Target, a HEAT repeat protein from Paenibacillaceae: MSGTADLDFELKMCGKKVYVTYFELWDKPGFNDRPVREQMRQTGKDEGGIRMCIQAARRIAESGLQREALKVIANSPRVDPAARDKARVLLRS

Starting minibinder: GEEEKEESEKEKELNKIKRKIFKEYEEETGQSSDEDNDKVIKFIRKIAKENGIPFEPDYVLNPDILLKIWEAKKAAA

Predicted starting complex, target first:
């Protein structure tokens, strides 16, 4: 049984700018969601949206699609240029 | 088991409802939801409030409540 995430769906649920903003906190399977949840709360984001972001990021990491996610974001014309640039920097690391 | 299959089918239903909600948000407002889900979630919360439907944070993971909220919005239009 495949558990591979639908990457475009999960990036839509998370938000592409949000995903890359917090990449370092949720790029590994089994990441601790407490630090990233607290940082997101400080921005005034809706708690339901925070839960949706974390679930999506976890599904991406558990499916091993983190670098594919960065590639999608880097090529997303409706995403803030700084976020696209960060995705490109992360891909070179 | 049968419980695991039922949970998987509910997750698929939830994802279908989420897709519909995000698409309809973009069509109704003309605004992109690509960067951040926050405006979509706050829009759902406003619709729930206007229709007397409780909306707690984990309700974004409940297909029955999300569908109820969106159907109430469509009926009000």
């Amino acid at each position: 049984m495949s558990g591979t995430a639908d990457l475009d769906f999960e990036l839509k649920m998370c938000g592409k700018k949000v995903y890359v903003t917090y990449f370092e906190l949720w790029d590994k399977p089994g990441f601790n969601d407490r630090p990233v949840r607290e940082q997101m709360r400080q921005t005034g984001k809706d708690e339901g949206g925070i839960r949706m972001c974390i679930q999506a990021a976890r599904r991406i990491a558990e499916s091993g699609l983190q670098r594919e996610a960065l590639k999608v974001i880097a090529n997303s014309p409706r995403v803030d240029p700084a976020a696209r640039d960060k995705a490109r920097v992360l891909l070179r690391s | 088991g049968e419980e695991e299959k039922e949970e998987s089918e509910k997750e698929k239903e939830l994802n279908k409802i989420k897709r519909k909600i995000f698409k309809e948000y973009e069509e109704e407002t003309g605004q992109s939801s690509d960067e951040d889900n926050d405006k979509v979630i706050k829009f759902i919360r406003k619709i729930a409030k206007e229709n007397g439907i409780p909306f707690e944070p984990d309700y974004v993971l409940n297909p029955d409540i999300l569908l109820k909220i969106w159907e109430a919005k469509k009926a009000a239009a």

The target site combined an apolar patch (F9, M13, M52), exposed backbone around K16–V18 and G49, and a charged rim including K12, K45, D46 and R59. The binder covered it with three helices and a loop. All structures and binding effects here were computed, and would need confirming by experiment. Each mutant was built on the template, the best design at that point, which began as the starting sequence.

## Mutant 1: D34→V, E35→S

In the binder's loop, D34 formed salt bridges with target K12 and R78, while E35 hydrogen-bonded along target K16–V18 and to the backbone of D80. After these mutations, the binder was predicted to bind about as before, and the template stayed. The salt bridges went, but V34 leaned on target K16 and most backbone pairing survived, perhaps explaining the tolerance.

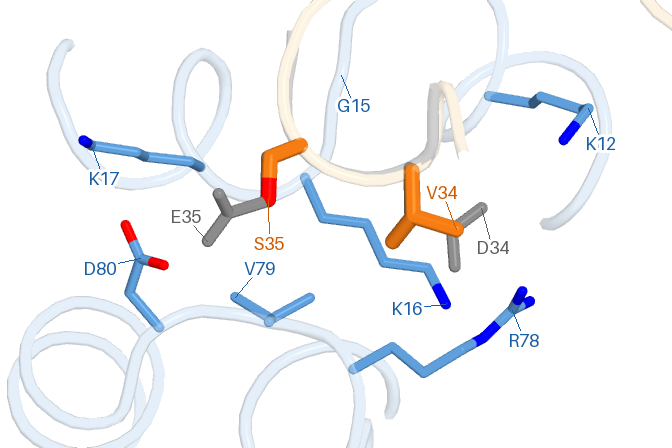
D34→V and E35→S near target K12, K16, K17 and R78, with old side chains gray, new ones orange and target residues blue. The close-ups each come from a single predicted structure, whose polar contacts are dashed; a bond that most other predictions lack is treated as absent in the text.

## Mutant 2: N15→F, E35→N

N15, in the binder's first helix, rested on target F9, and E35 lay against target K17 and V79. Predicted affinity was maintained, leaving the template in place. F15 also reached target D6, and N35 hydrogen-bonded to target D80 while keeping most of the backbone pairing. The added ring brought no evident net benefit.

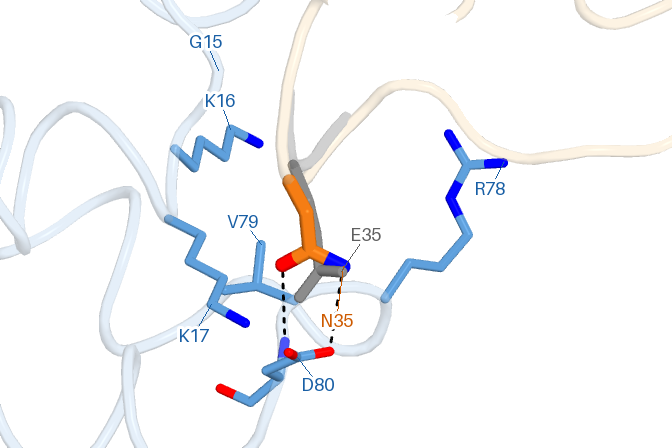
E35→N beside target K16, K17, V79 and D80.

## Mutant 3: K18→N, E35→D

Binder K18 lay across the apolar patch and hydrogen-bonded to target Q55, while E35 paired with the target's backbone. Per the model, these mutations probably impaired recognition, and they were dropped. N18 lost target M52 and Q55, and D35 put its negative charge near target D80. Either lost reach or repulsion could have been responsible.

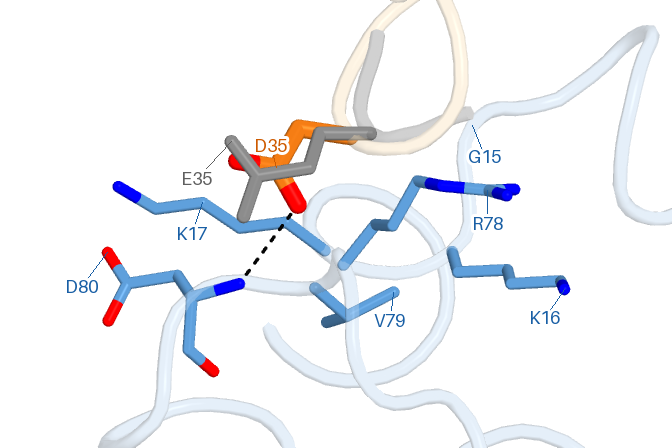
E35→D beside target K17, V79 and D80.

## Mutant 4: D36→E, I41→V

The binder's loop residue D36 touched target V18 and paired with target K45; I41, in the second helix, covered target D46, G48, G49 and M52. The prediction was no change from the template, which was retained. E36 only grazed the target and V41 kept just D46. Binder N37 now met target M52 and D38 bridged to target K45, possibly compensating.

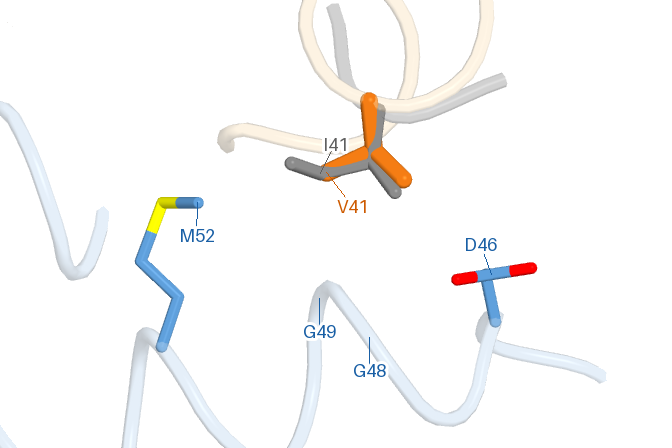
I41→V opposite target D46, G48, G49 and M52.

## Mutant 5: K18→R, R19→A

Binder K18 and R19 both touched target F9, and R19 formed a salt bridge with target D6. Once mutated, the binder was expected to grip about as tightly as the template, so neither change was kept. R18 left F9 but preserved lysine's other contacts, while A19 scarcely reached the target. The bridge to D6 therefore seemed dispensable.

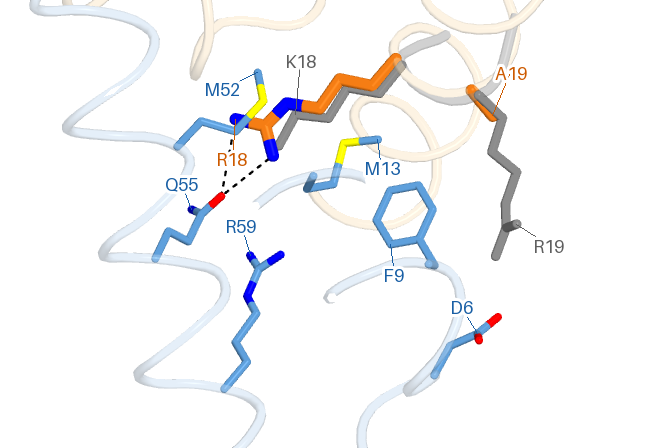
K18→R and R19→A near target D6, F9, M13 and Q55.

## Mutant 6: E35→N, D36→P

Binder E35 ran along target K16–V18, with D36 next to target V18 and K45. Here, predicted binding got far worse, and the mutant was discarded. No reliable bound arrangement emerged. Since N35 had been tolerated in mutant 2, suspicion fell on proline, which restricts the backbone and may have distorted the loop.

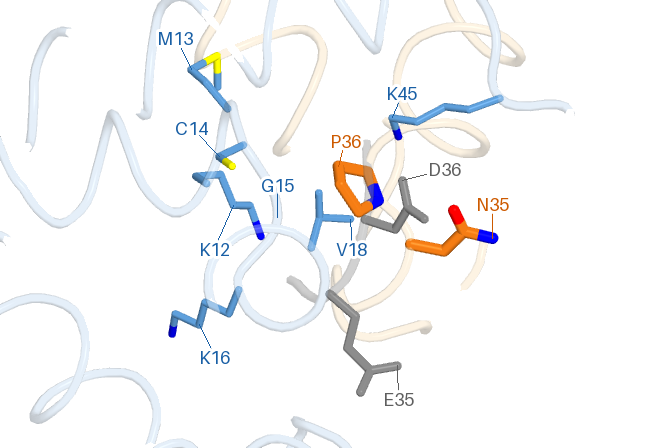
E35→N and D36→P, laid onto the template's pose, near target K16, V18 and K45.

## Mutant 7: E35→L, R45→T

Binder E35 bonded to target V18 and D80, among others, and R45 in the second helix paired with target D46. After these mutations, the binder was predicted to bind more loosely, so the template stood. L35 lost the bonds to V18 and D80, and T45 made no lasting contact. Both losses of polar pairing plausibly contributed.

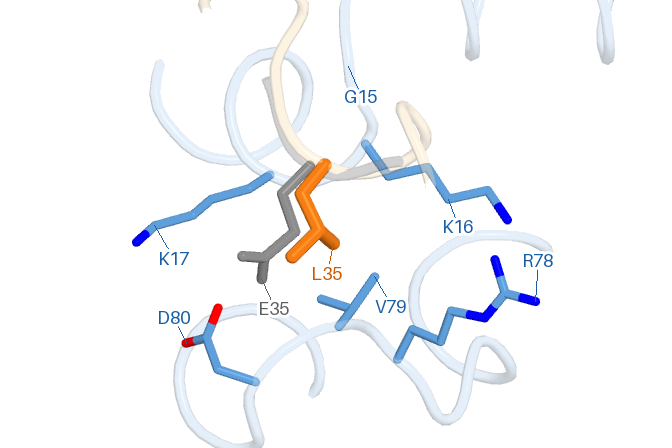
E35→L beside target K16, K17, V79 and D80.

## Mutant 8: S32→Y, N37→D

Binder S32 only brushed target R78, whereas N37, starting the second helix, hydrogen-bonded to target K45 and the backbone of M13 and G49. Computed affinity decreased sharply, and the pair was rejected. The binder could not be placed with confidence. Aspartate lacks the amide's hydrogen-bond donor, a plausible cause, though the bulky tyrosine could also have interfered.

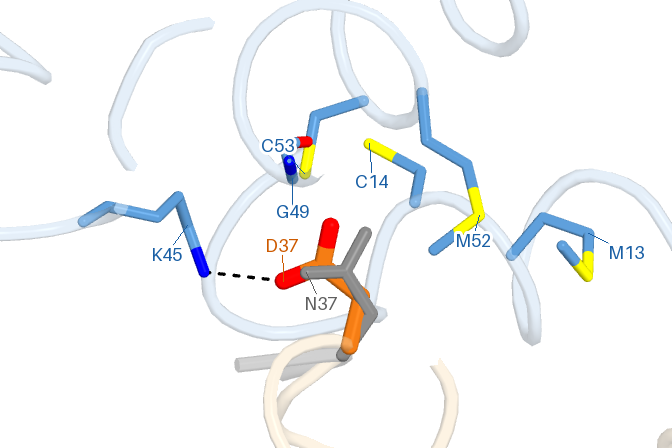
N37→D among target M13, K45, G49 and M52.

## Mutant 9: E35→R, K42→M

Binder E35 lay against target K17, and K42 in the second helix grazed target G44 and D46. Per the model, recognition was probably severely impaired, and neither mutation went forward. R35 gained a salt bridge with target D80 but brought positive charge near K17, while M42 made no stable contact. Binder D36 lost target V18 and K45, suggesting a disturbed loop.

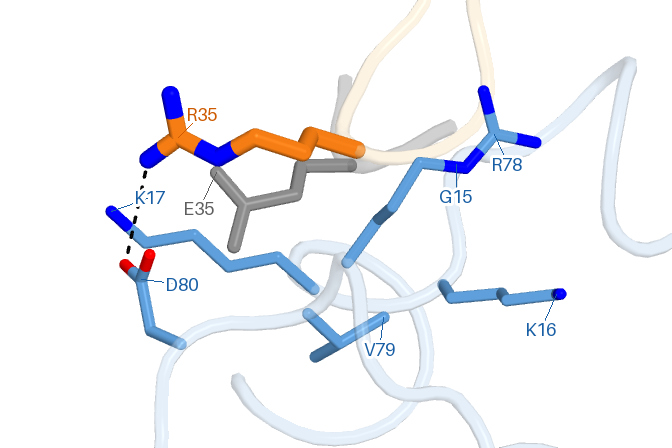
E35→R near target K17, R78 and D80.

## Mutant 10: N37→Q, L61→Y

Binder N37 sat against target G49, and L61 in the third helix just reached target Q55. This pair was a predicted regression, so the template remained. Q37 kept the hydrogen bonds and added target C53, while Y61 engaged target R51, M52 and Q55. These richer contacts did not explain the loss.

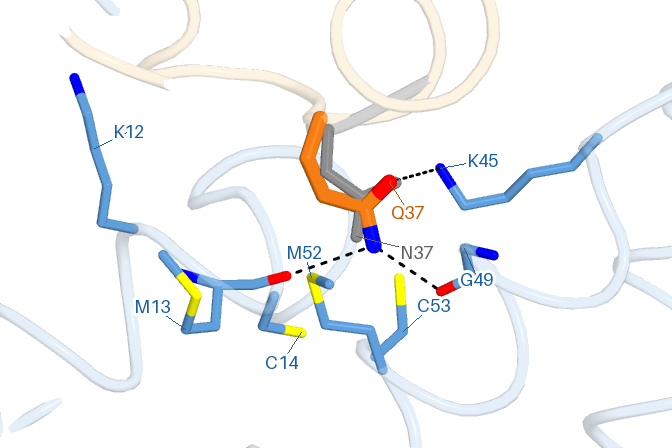
N37→Q among target M13, K45, G49 and C53.

## Mutant 11: F22→Q, D58→L

F22, in the binder's first helix, covered target K12, M13 and M52; D58, in the third, touched target R51. With both replaced, the binder was expected to grip far more loosely, and the mutant was set aside. Q22 lost target M52, L58 shifted to target E47, and binder S33 and D34 lost their bonds to target K12. A polar amide probably covered the methionines poorly, although losing the acid near R51 may also have mattered.

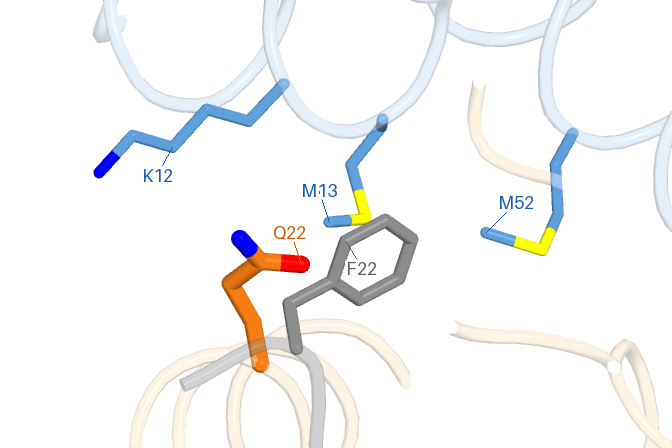
F22→Q against target K12, M13 and M52.

## Mutant 12: N37→L, K42→M

Binder N37 bonded to target M13, G49 and K45, while K42 lay at the interface's edge near target D46. Modelled binding got much worse, leaving the template unchanged. No dependable pose was found. Leucine's side chain cannot make asparagine's hydrogen bonds, but K42→M had also accompanied the large loss in mutant 9, so the cause stayed ambiguous.

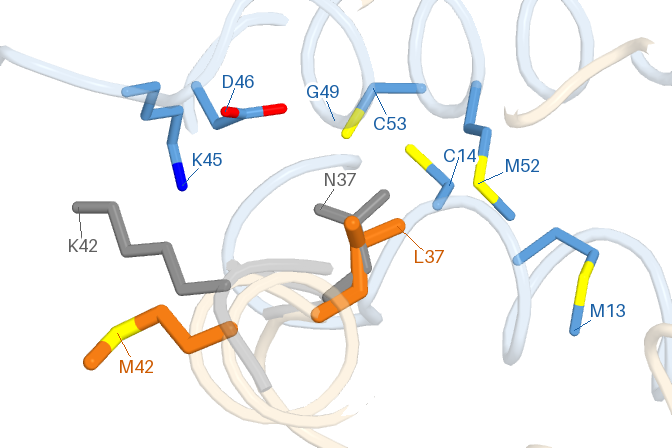
N37→L and K42→M near target M13, K45, D46 and G49.

## Mutant 13: E26→V, R45→K

Binder E26, in the first helix, paired with target K12, and binder R45 with target D46. After these mutations, the binder was predicted to bind more weakly, and they were not kept. The new lysine preserved the bridge to D46, but V26 lost touch with the target and binder S33 released target K12. Poorer pairing of K12 seemed the likelier cause.

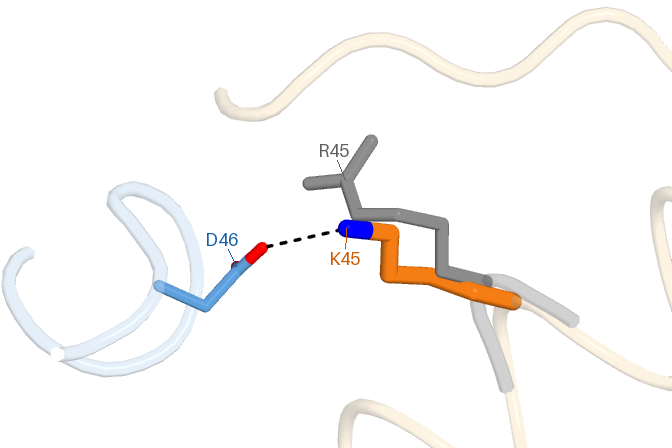
Binder R45→K opposite target D46.

## Mutant 14: E26→F, P57→V

Binder E26 countered the charge of target K12, and P57 in the third helix touched target E47. Predicted affinity decreased, so the template held. F26 spread over target F9, K12 and M13, and V57 added target R51, but binder N15 and K18 left F9 and E11 lost its bridge to target R59. As in mutant 13, the missing acid at 26 may have been costly.

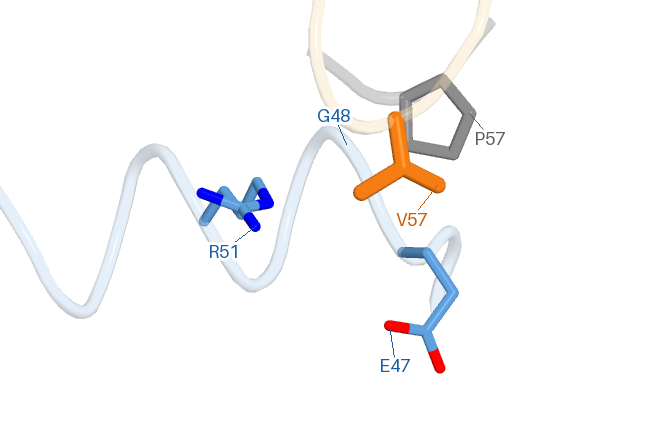
P57→V beside target E47, G48 and R51.

## Mutant 15: K18→Q, D58→E

Binder K18 covered the apolar patch but sat near the like-charged target R59, and D58 touched target R51. Per the model, these mutations probably enhanced recognition, and this mutant became the template. Q18 kept target F9 and M13, E58 stayed on R51, and binder E11, N37 and D38 gained contacts with target R59, M52 and K45, respectively. Relieving repulsion may have helped, but N18 had done that too in a losing mutant, so glutamine's length or the accompanying mutations presumably mattered.

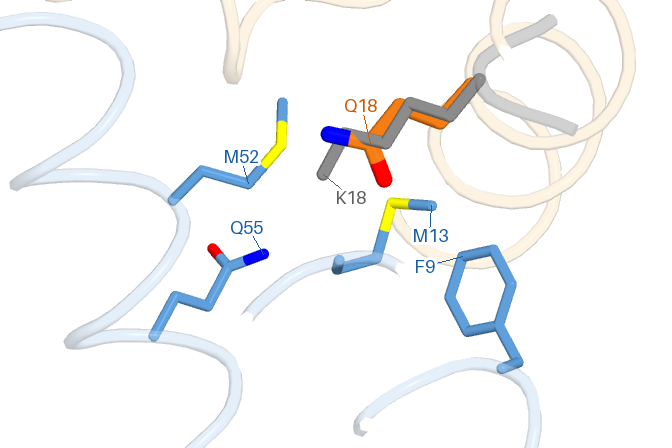
K18→Q near target F9, M13, M52 and Q55.

## Mutant 16: E3→L, D38→E

In the new template, E3 had no steady target contact, while D38 in the second helix bridged to target K45 and bonded to the backbone of target D46. The prediction was an improvement on the template, and both mutations were kept. L3 also stayed off the target; E38 preserved those interactions and additionally nestled against D46. Its longer reach was the more obvious explanation, though it was never tested alone.

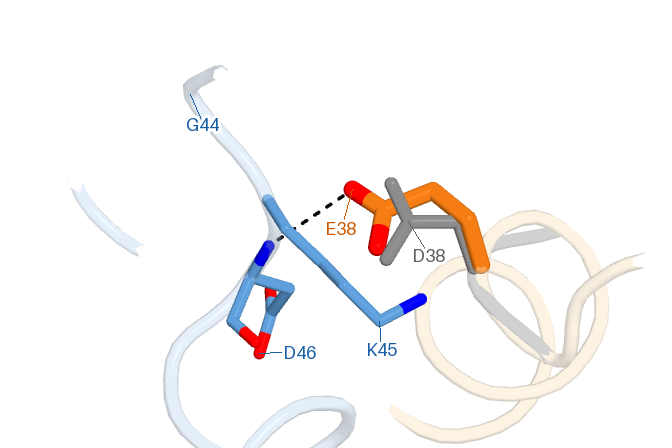
D38→E beside target G44, K45 and D46.

## What the target wants

Mutant 16 was the best design, predicted to bind far better than the start, with a confidently modelled interface. It carried E3→L, K18→Q, D38→E and D58→E.

Final sequence: GELEKEESEKEKELNKIQRKIFKEYEEETGQSSDEDNEKVIKFIRKIAKENGIPFEPEYVLNPDILLKIWEAKKAAA

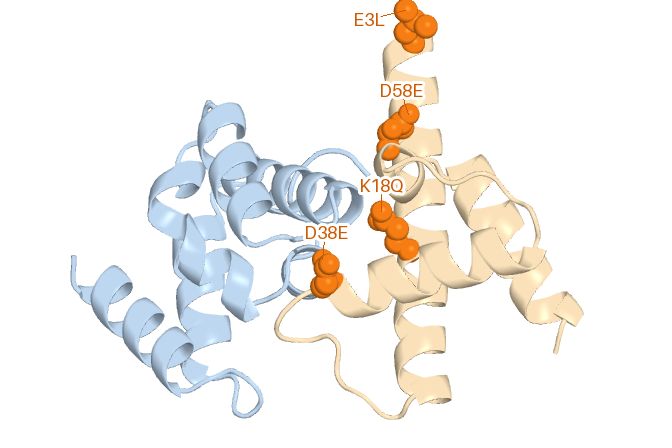
The final complex, with the target pale blue, the binder pale orange and the side chains changed from the start as orange spheres.

Because mutations came in pairs, preferences at single positions remained inferences. The predictions favored a binder with aromatic F22 over the target's methionines, neutral Q18 on target F9 and M13, and N37 hydrogen-bonding to target backbone; every mutant replacing N37 fared worse. Around this center, they favored E26 facing target K12, E38 facing target K45, R45 facing target D46 and E58 beside target R51.

The binder's loop appeared to need its backbone pairing with target K16–V18, with glutamate, serine or asparagine acceptable at 35. Binder positions 15, 19, 34 and 41 tolerated the substitutions tried. The predictions argued against proline at 36, aspartate, leucine or arginine at 35, methionine at 42, and apolar replacements for E26, even where they added contacts.